User: The target is a DUF222 domain-containing protein from Gordonia.

Target sequence: MTNVELPDNPLDLVRLQDEVAQKLAAVSLAGLSDRELLVASEVNERSNRRGVGVDARLFAEVSQRGAYRLAGSQMPGKYLEGQLRLSARARKQRTDAALSLSSLVAFSGEPLEPILPATATAVADGDLSLDHVAEIVDVIDAIP

Starting binder: MKLSEIDLKKYERKLALYIGDLGPIVVAKIIKILGRKLDDELTKSEAKAVIDVLDDVVNIFKKK

Computed backbone of the complex, before any changes:
Amino acid sequence: MTNVELPDNPLDLVRLQDEVAQKLAAVSLAGLSDRELLVASEVNERSNRRGVGVDARLFAEVSQRGAYRLAGSQMPGKYLEGQLRLSARARKQRTDAALSLSSLVAFSGEPLEPILPATATAVADGDLSLDHVAEIVDVIDAIP
Amino acid sequence: MKLSEIDLKKYERKLALYIGDLGPIVVAKIIKILGRKLDDELTKSEAKAVIDVLDDVVNIFKKK
Repeated sequence: MTNVELPDNPLDLVRLQDEVAQKLAAVSLAGLSDRELLVASEVNERSNRRGVGVDARLFAEVSQRGAYRLAGSQMPGKYLEGQLRLSARARKQRTDAALSLSSLVAFSGEPLEPILPATATAVADGDLSLDHVAEIVDVIDAIP
Repeated sequence: MKLSEIDLKKYERKLALYIGDLGPIVVAKIIKILGRKLDDELTKSEAKAVIDVLDDVVNIFKKK
């Protein structure tokens, strides 16, 4: 495996991630052994789980800064619907994840802790999926 | 380490301070969500994830 020096700029990182994903979507899996196939499946799952935290942080920033207005949206949820074209369920899950997993900055400038700060570290480590977070939130919300 | 080595009873008791008899039910639901069996051998990272979720759940109900 060649060493690849990763950029520090987050937009460059997201674009690089997308370039890798495009190639991965096109390659044949037929050359993988059964063991390699299982490894690829597990590594890909962990990678997707880390992306949950990235998505949460991006939407939290878009929401907090009002950046959705640049896209023509009047509210953060309209950005998810109109620009990212997420289903109602996906919008709820992404909104809940952003509130639960991401730090926000109060109007006063004070950083606000995520609602589930320890869980956020587990998500960033690739150990929890978006479905896990959604179900955990549902358990919490079901108790008066 | 095995999942059974995590002191789940501690979390049940902590939750019971805030939500009573629902404490064991909530712990059981969290373990089911995470797809874990008591004899599962966990990596250090996996064990930390279970603990992190349970810690956050306790703290949420403490605030409610």

Reply: All structures and binding outcomes here are computed, not measured.

User: The first step is I19V + I33Y + V57I. Binder Ile19 grazes target Ile143, Ile33 packs against target His132, Glu135 and Ile136, and Val57 against target Ile140. How does affinity change?

Reply: It is predicted to fall sharply. Tyr33 keeps target Glu135 and reaches Val139 but leaves His132 and Ile136, so the ring may fit poorly. Both hydrogen bonds to target Thr121 also disappear.

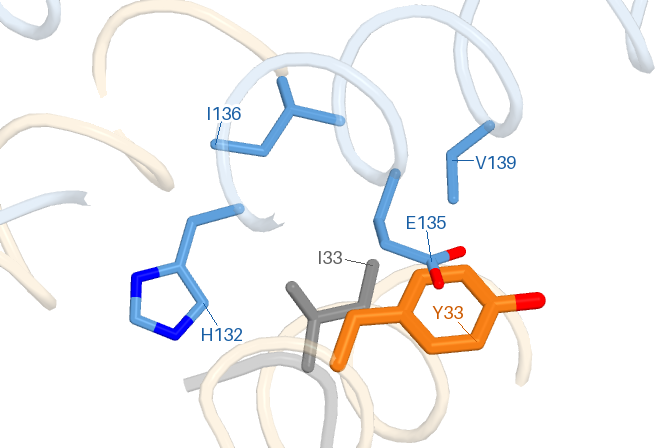
I33Y near target His132, Glu135, Ile136 and Val139, with the old side chain gray, the new orange and target residues blue. Here and below, any dashes link polar atoms that lie close in one sampled model; the discussion ignores those that don't recur across predictions.

User: Weaker or stronger with K29M + A49N + D52I? Binder Lys29 rests on target Val139, Ala49 brushes target Ala122 and Asp127, and Asp52 touches target Ala118 and hydrogen-bonds to Thr121.

Reply: Much weaker, by prediction. Met29 keeps its contact and Asn49 bonds to target Asp127, but Ile52 cannot hydrogen-bond through its side chain, which may contribute.

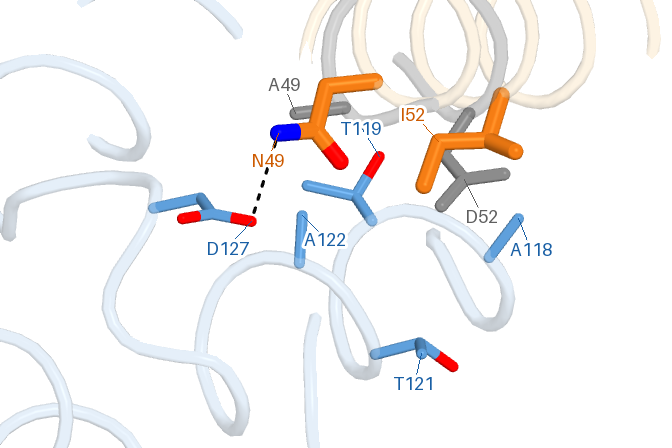
D52I and A49N beside target Ala118, Thr121 and Asp127.

User: How would binding shift with L22Q + D56E? Binder Leu22 contacts target Ile143. Asp56 packs against target Leu116 and Ala118, and hydrogen-bonds to the Ala118 and Thr119 backbone and the Thr119 side chain.

Reply: It would likely weaken greatly, and no reliable bound structure emerges. Glutamate keeps the charge, but its extra carbon may misplace the hydrogen-bonding group.

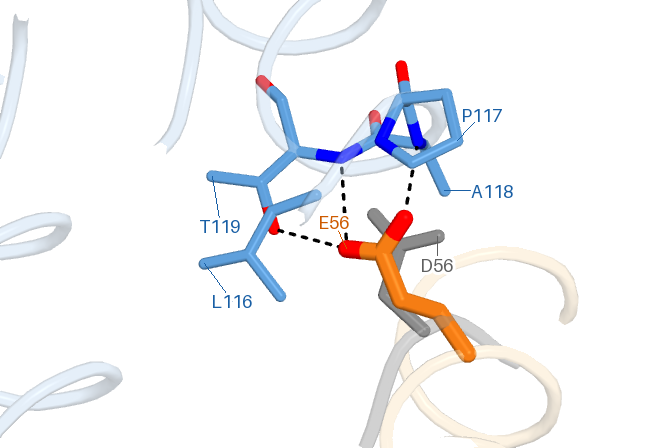
D56E beside target Leu116, Ala118 and Thr119.

User: Can I order K29Q + L34Y without losing binding? Binder Lys29 meets target Val139, while Leu34 only skims target Leu128 and His132.

Reply: No, binding likely drops. Tyr34 bonds to the target's Asp127 backbone and leans on Leu128, but binder Ile30 loses target Ile136 and both bonds to target Thr121 vanish. The larger ring may displace the binder.

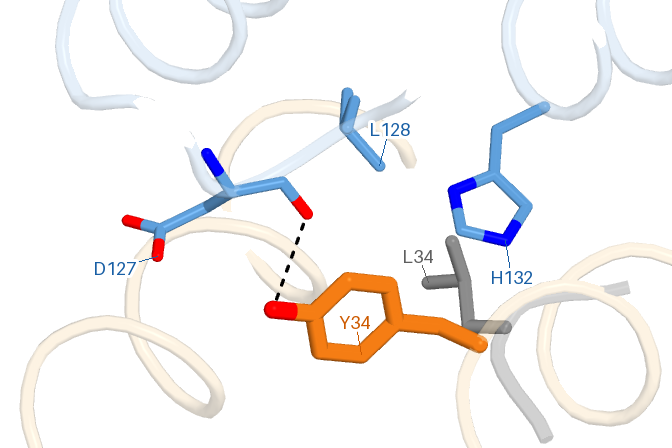
L34Y beside target Asp127, Leu128 and His132.

User: What does L34H + S45V + D52H do to affinity? Binder Leu34 skims target Leu128 and His132, while Ser45 and Asp52 hydrogen-bond to target Asp127 and Thr121, respectively.

Reply: It probably lowers it substantially. His34 hardly reaches the target, and Val45 and His52 touch it without hydrogen bonds. Losing those polar pairings may be the cost.

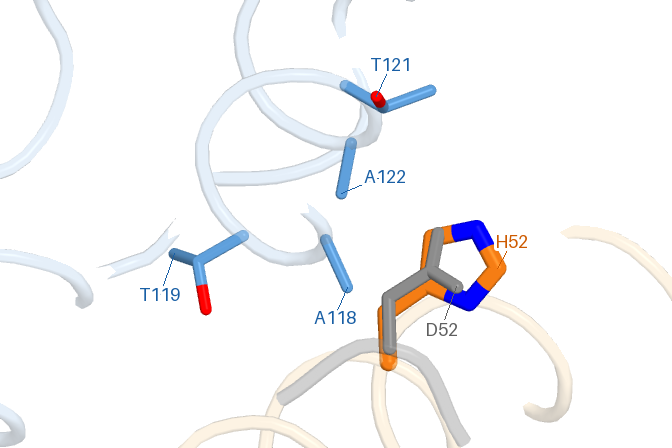
D52H beside target Ala118, Thr121 and Ala122.

User: Stronger or weaker with E46M + D56T? Binder Glu46 has no lasting target contact, and Asp56 bonds to target Ala118 and Thr119.

Reply: The prediction is far weaker, with no dependable placement. Threonine, short and uncharged, probably cannot reproduce aspartate's bonds.

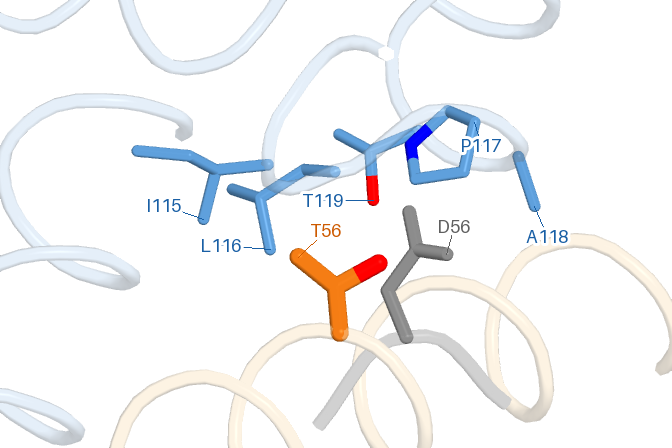
D56T, overlaid on the earlier design's pose, near target Leu116, Ala118 and Thr119.

User: How would binding respond to S45R + V53H? Binder Ser45 bonds to target Asp127, and Val53 sits against target Ile136.

Reply: It would likely weaken. Arg45 finds no stable partner, despite the target's acidic Asp127. His53 contacts target Ala118 and Thr119 instead, and binder Ile30 also leaves target Ile136, suggesting poorer hydrophobic packing.

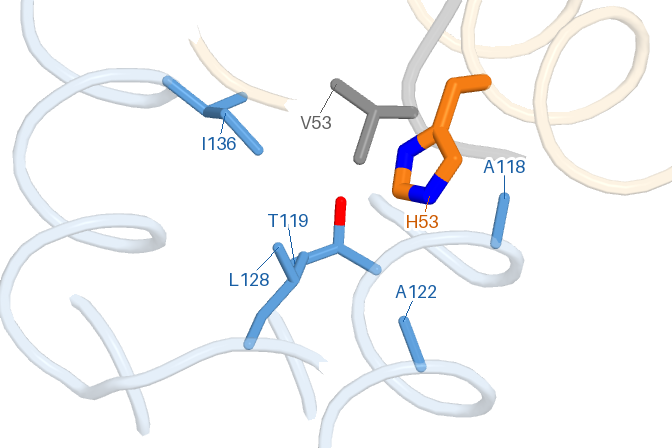
V53H among target Ala118, Thr119 and Ile136.

User: Can I safely order K29R + L34H + D56Y? Binder Lys29 touches target Val139, Leu34 grazes target Leu128 and His132, and Asp56 bonds to target Ala118 and Thr119.

Reply: No, expect a large loss of binding. The binder's position becomes uncertain, perhaps because tyrosine crowds the spot where aspartate bonded.

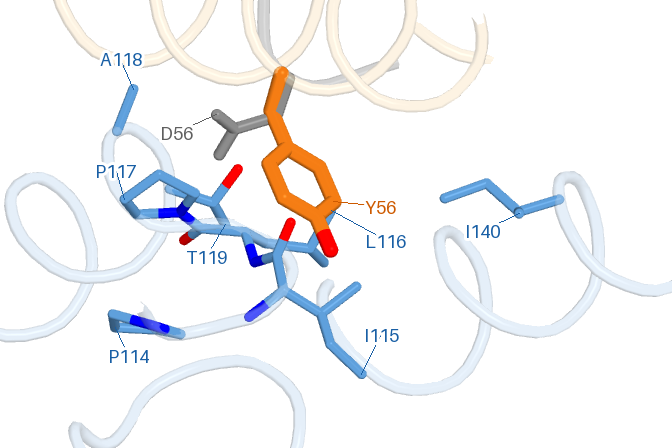
D56Y, overlaid on the earlier design's pose, near target Leu116, Ala118 and Thr119.

User: How does D52E + K64I change affinity? Binder Asp52 bonds to target Thr121, and Lys64 to the backbone of target Ile143.

Reply: It probably falls steeply. Glu52 touches target Ala118 and Thr121 without bonding, and Ile64 loses contact. Binder Lys48 trades its bond to target Thr121 for a salt bridge with target Asp125, apparently too little compensation.

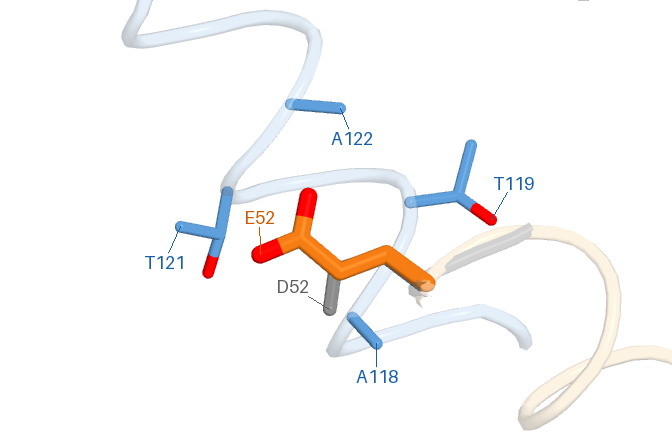
D52E beside target Ala118 and Thr121.

User: Weaker or stronger with L22K + D52N? Binder Leu22 rests on target Ile143, while Asp52 touches target Ala118 and bonds to Thr121.

Reply: Stronger, by prediction, making this the best design so far and the base for what follows. Asn52 bonds to the target's Ala118 backbone, possibly because its amide can donate a hydrogen bond. Lys22 has no consistent contact and the Thr121 bonds go, but binder Ile19 and Ala49 settle against target Ile143 and Asp127, respectively. Neither mutation can be credited alone.

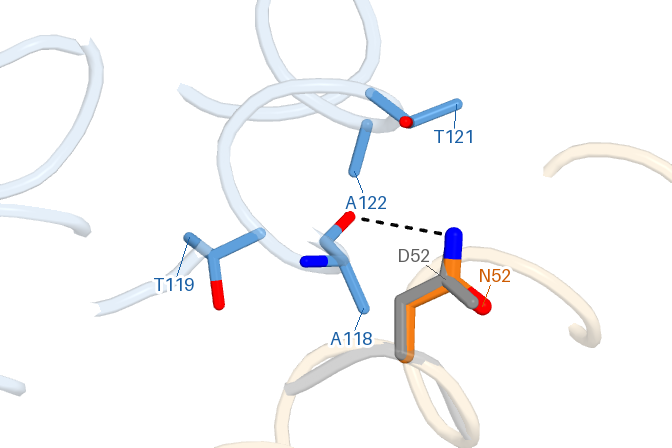
D52N beside target Ala118 and Thr121.

User: How would binding shift on adding I30L + I33T? Both binder isoleucines contact target Ile136, and Ile33 also meets target His132 and Glu135.

Reply: It would probably weaken. Leu30 keeps target Ile136 and adds Val139, but Thr33 retains only target Glu135. Threonine may be too small and polar to cover this patch.

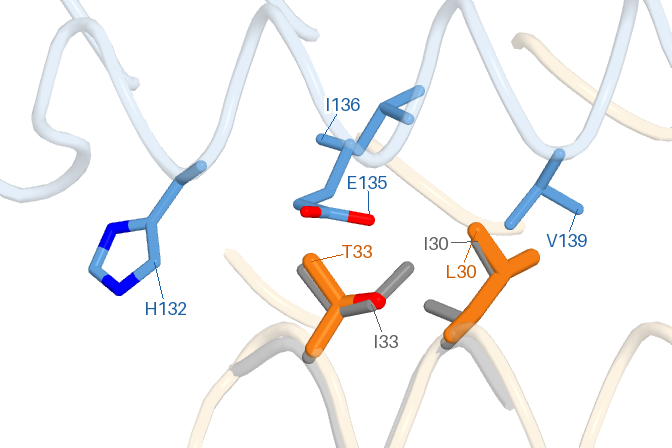
I33T and I30L facing target His132, Glu135, Ile136 and Val139.

User: Can I order K29R + L34Y without worry? Binder Lys29 lies on target Val139, and Leu34 brushes target Leu128 and His132.

Reply: No, binding likely drops sharply. Arg29 forms a salt bridge with target Glu135, and Tyr34 bonds to the target's Asp127 backbone. Yet binder Ile30 slips off target Ile136, as it did with Tyr34 before, and that packing may matter more.

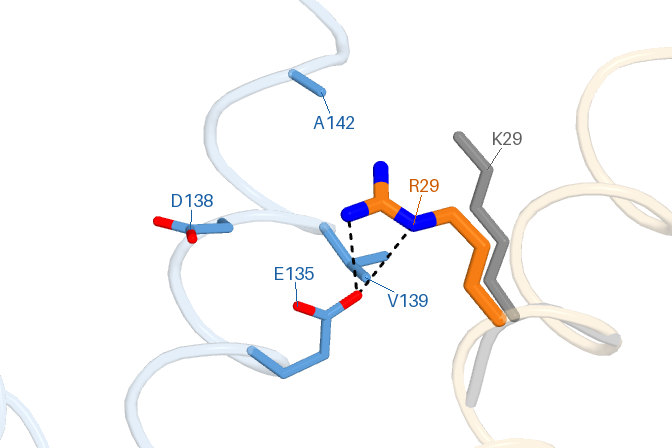
K29R beside target Glu135 and Val139.

User: How does I33L + A49K affect affinity? Binder Ile33 covers target His132, Glu135 and Ile136, and Ala49 touches target Asp127.

Reply: It probably lowers it greatly, leaving no trustworthy pose. Leucine's different branching or lysine's bulk could be responsible, but there are no contacts to judge by.

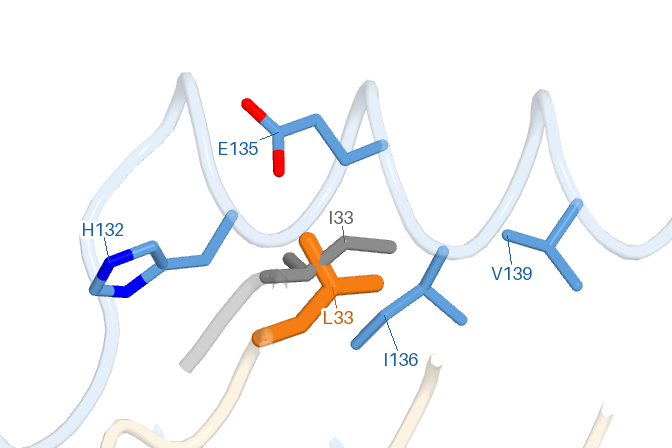
I33L facing target His132, Glu135 and Ile136.

User: Stronger or weaker with R36Y + E46Q + I60V? Binder Arg36 and Glu46 make no regular target contact, and Ile60 packs against target Ile115, Leu116 and Ile140.

Reply: The prediction is stronger, so these carry forward in the best design so far. Tyr36 stays clear of the target, Gln46 grazes target Asp127, and Val60 keeps only target Ile140. Removing a negative charge near target Asp127 may help, but the contacts alone do not explain the gain.

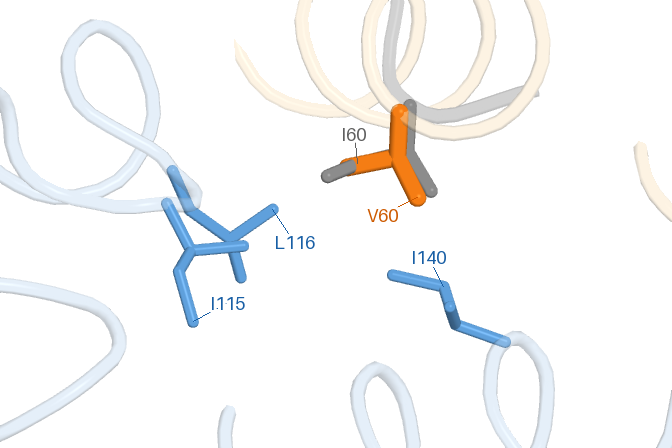
I60V beside target Ile115, Leu116 and Ile140.

User: How would binding move with K22R + V26A + Q46H? In this design, binder Lys22 meets target Ile143, Val26 contacts target Val139, and Gln46 grazes target Asp127.

Reply: It would likely weaken. Arg22 moves to target Pro144 and His46 rests on target Asp127. Ala26 gives up target Val139, and binder Lys64 loses its bond to target Ile143, so this end of the interface may loosen.

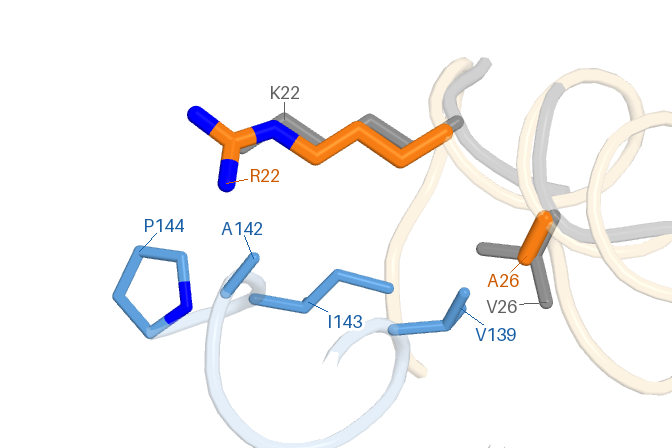
K22R and V26A near target Val139, Ile143 and Pro144.

User: Can I order V26W + D56Y + V57Y and keep binding? Binder Val26 and Val57 touch target Val139 and Ile140, respectively, and Asp56 bonds to target Ala118 and Thr119.

Reply: No, a large drop is predicted, with no credible bound arrangement. These aromatic rings probably overfill the interface, and the aspartate's bonds are forfeited.

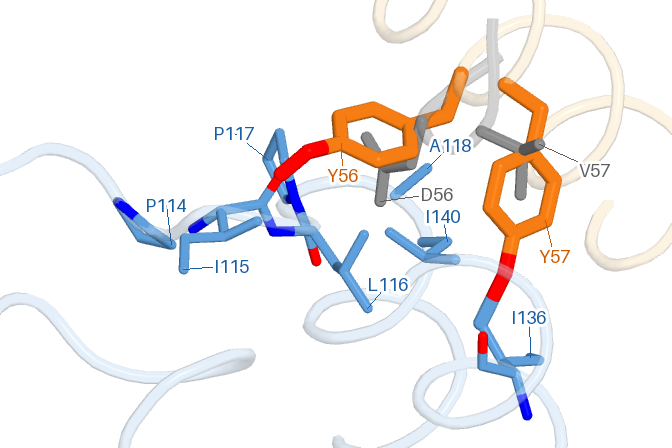
D56Y and V57Y near target Leu116, Ala118 and Ile140.

User: How does L34N + D56H change affinity? Binder Leu34 skims target Leu128 and His132, while Asp56 lies against target Leu116 and Pro117 and bonds to Ala118 and Thr119.

Reply: It probably falls steeply, and the binder cannot be placed with confidence. Histidine likely cannot match the carboxylate's shape and charge.

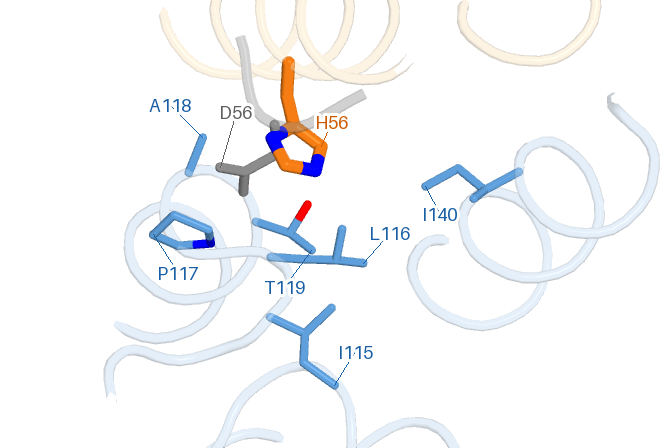
D56H beside target Leu116, Ala118 and Thr119.

User: Which design comes out best, and what does this target want?

Reply: The best carries L22K + R36Y + E46Q + D52N + I60V, with a confidently modelled interface and better predicted binding than the start.

Final binder: MKLSEIDLKKYERKLALYIGDKGPIVVAKIIKILGYKLDDELTKSQAKAVINVLDDVVNVFKKK

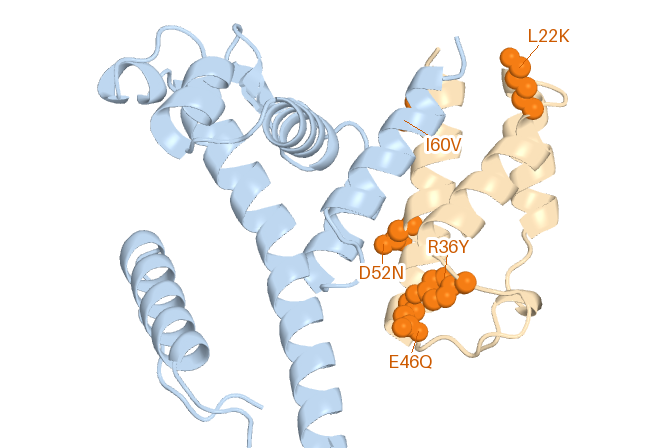
The final complex, with the target pale blue, the binder pale orange and changed side chains as orange spheres.

The predictions favor keeping binder Asp56 bonded to target Ala118 and Thr119. Every variant replacing it loses a reliable pose, though each carries other mutations too. Nearby, they favor small residues: binder Asn52 at the target's Ala118 backbone, and binder Ser45 and Ala49 beside target Asp127.

They also favor compact, branched hydrophobic side chains along the target's Ile136, Val139 and Ile140, supplied by binder Val26, Ile30, Ile33, Val53, Val57 and Val60. Binder Phe61 covers target Ile140 and Ile143, and binder Lys64 bonds to the latter's backbone.

The modelled results argue against adding aromatic bulk within this interface, replacing binder Ile33 or Leu34, or gaining a salt bridge at the expense of existing packing and hydrogen bonds.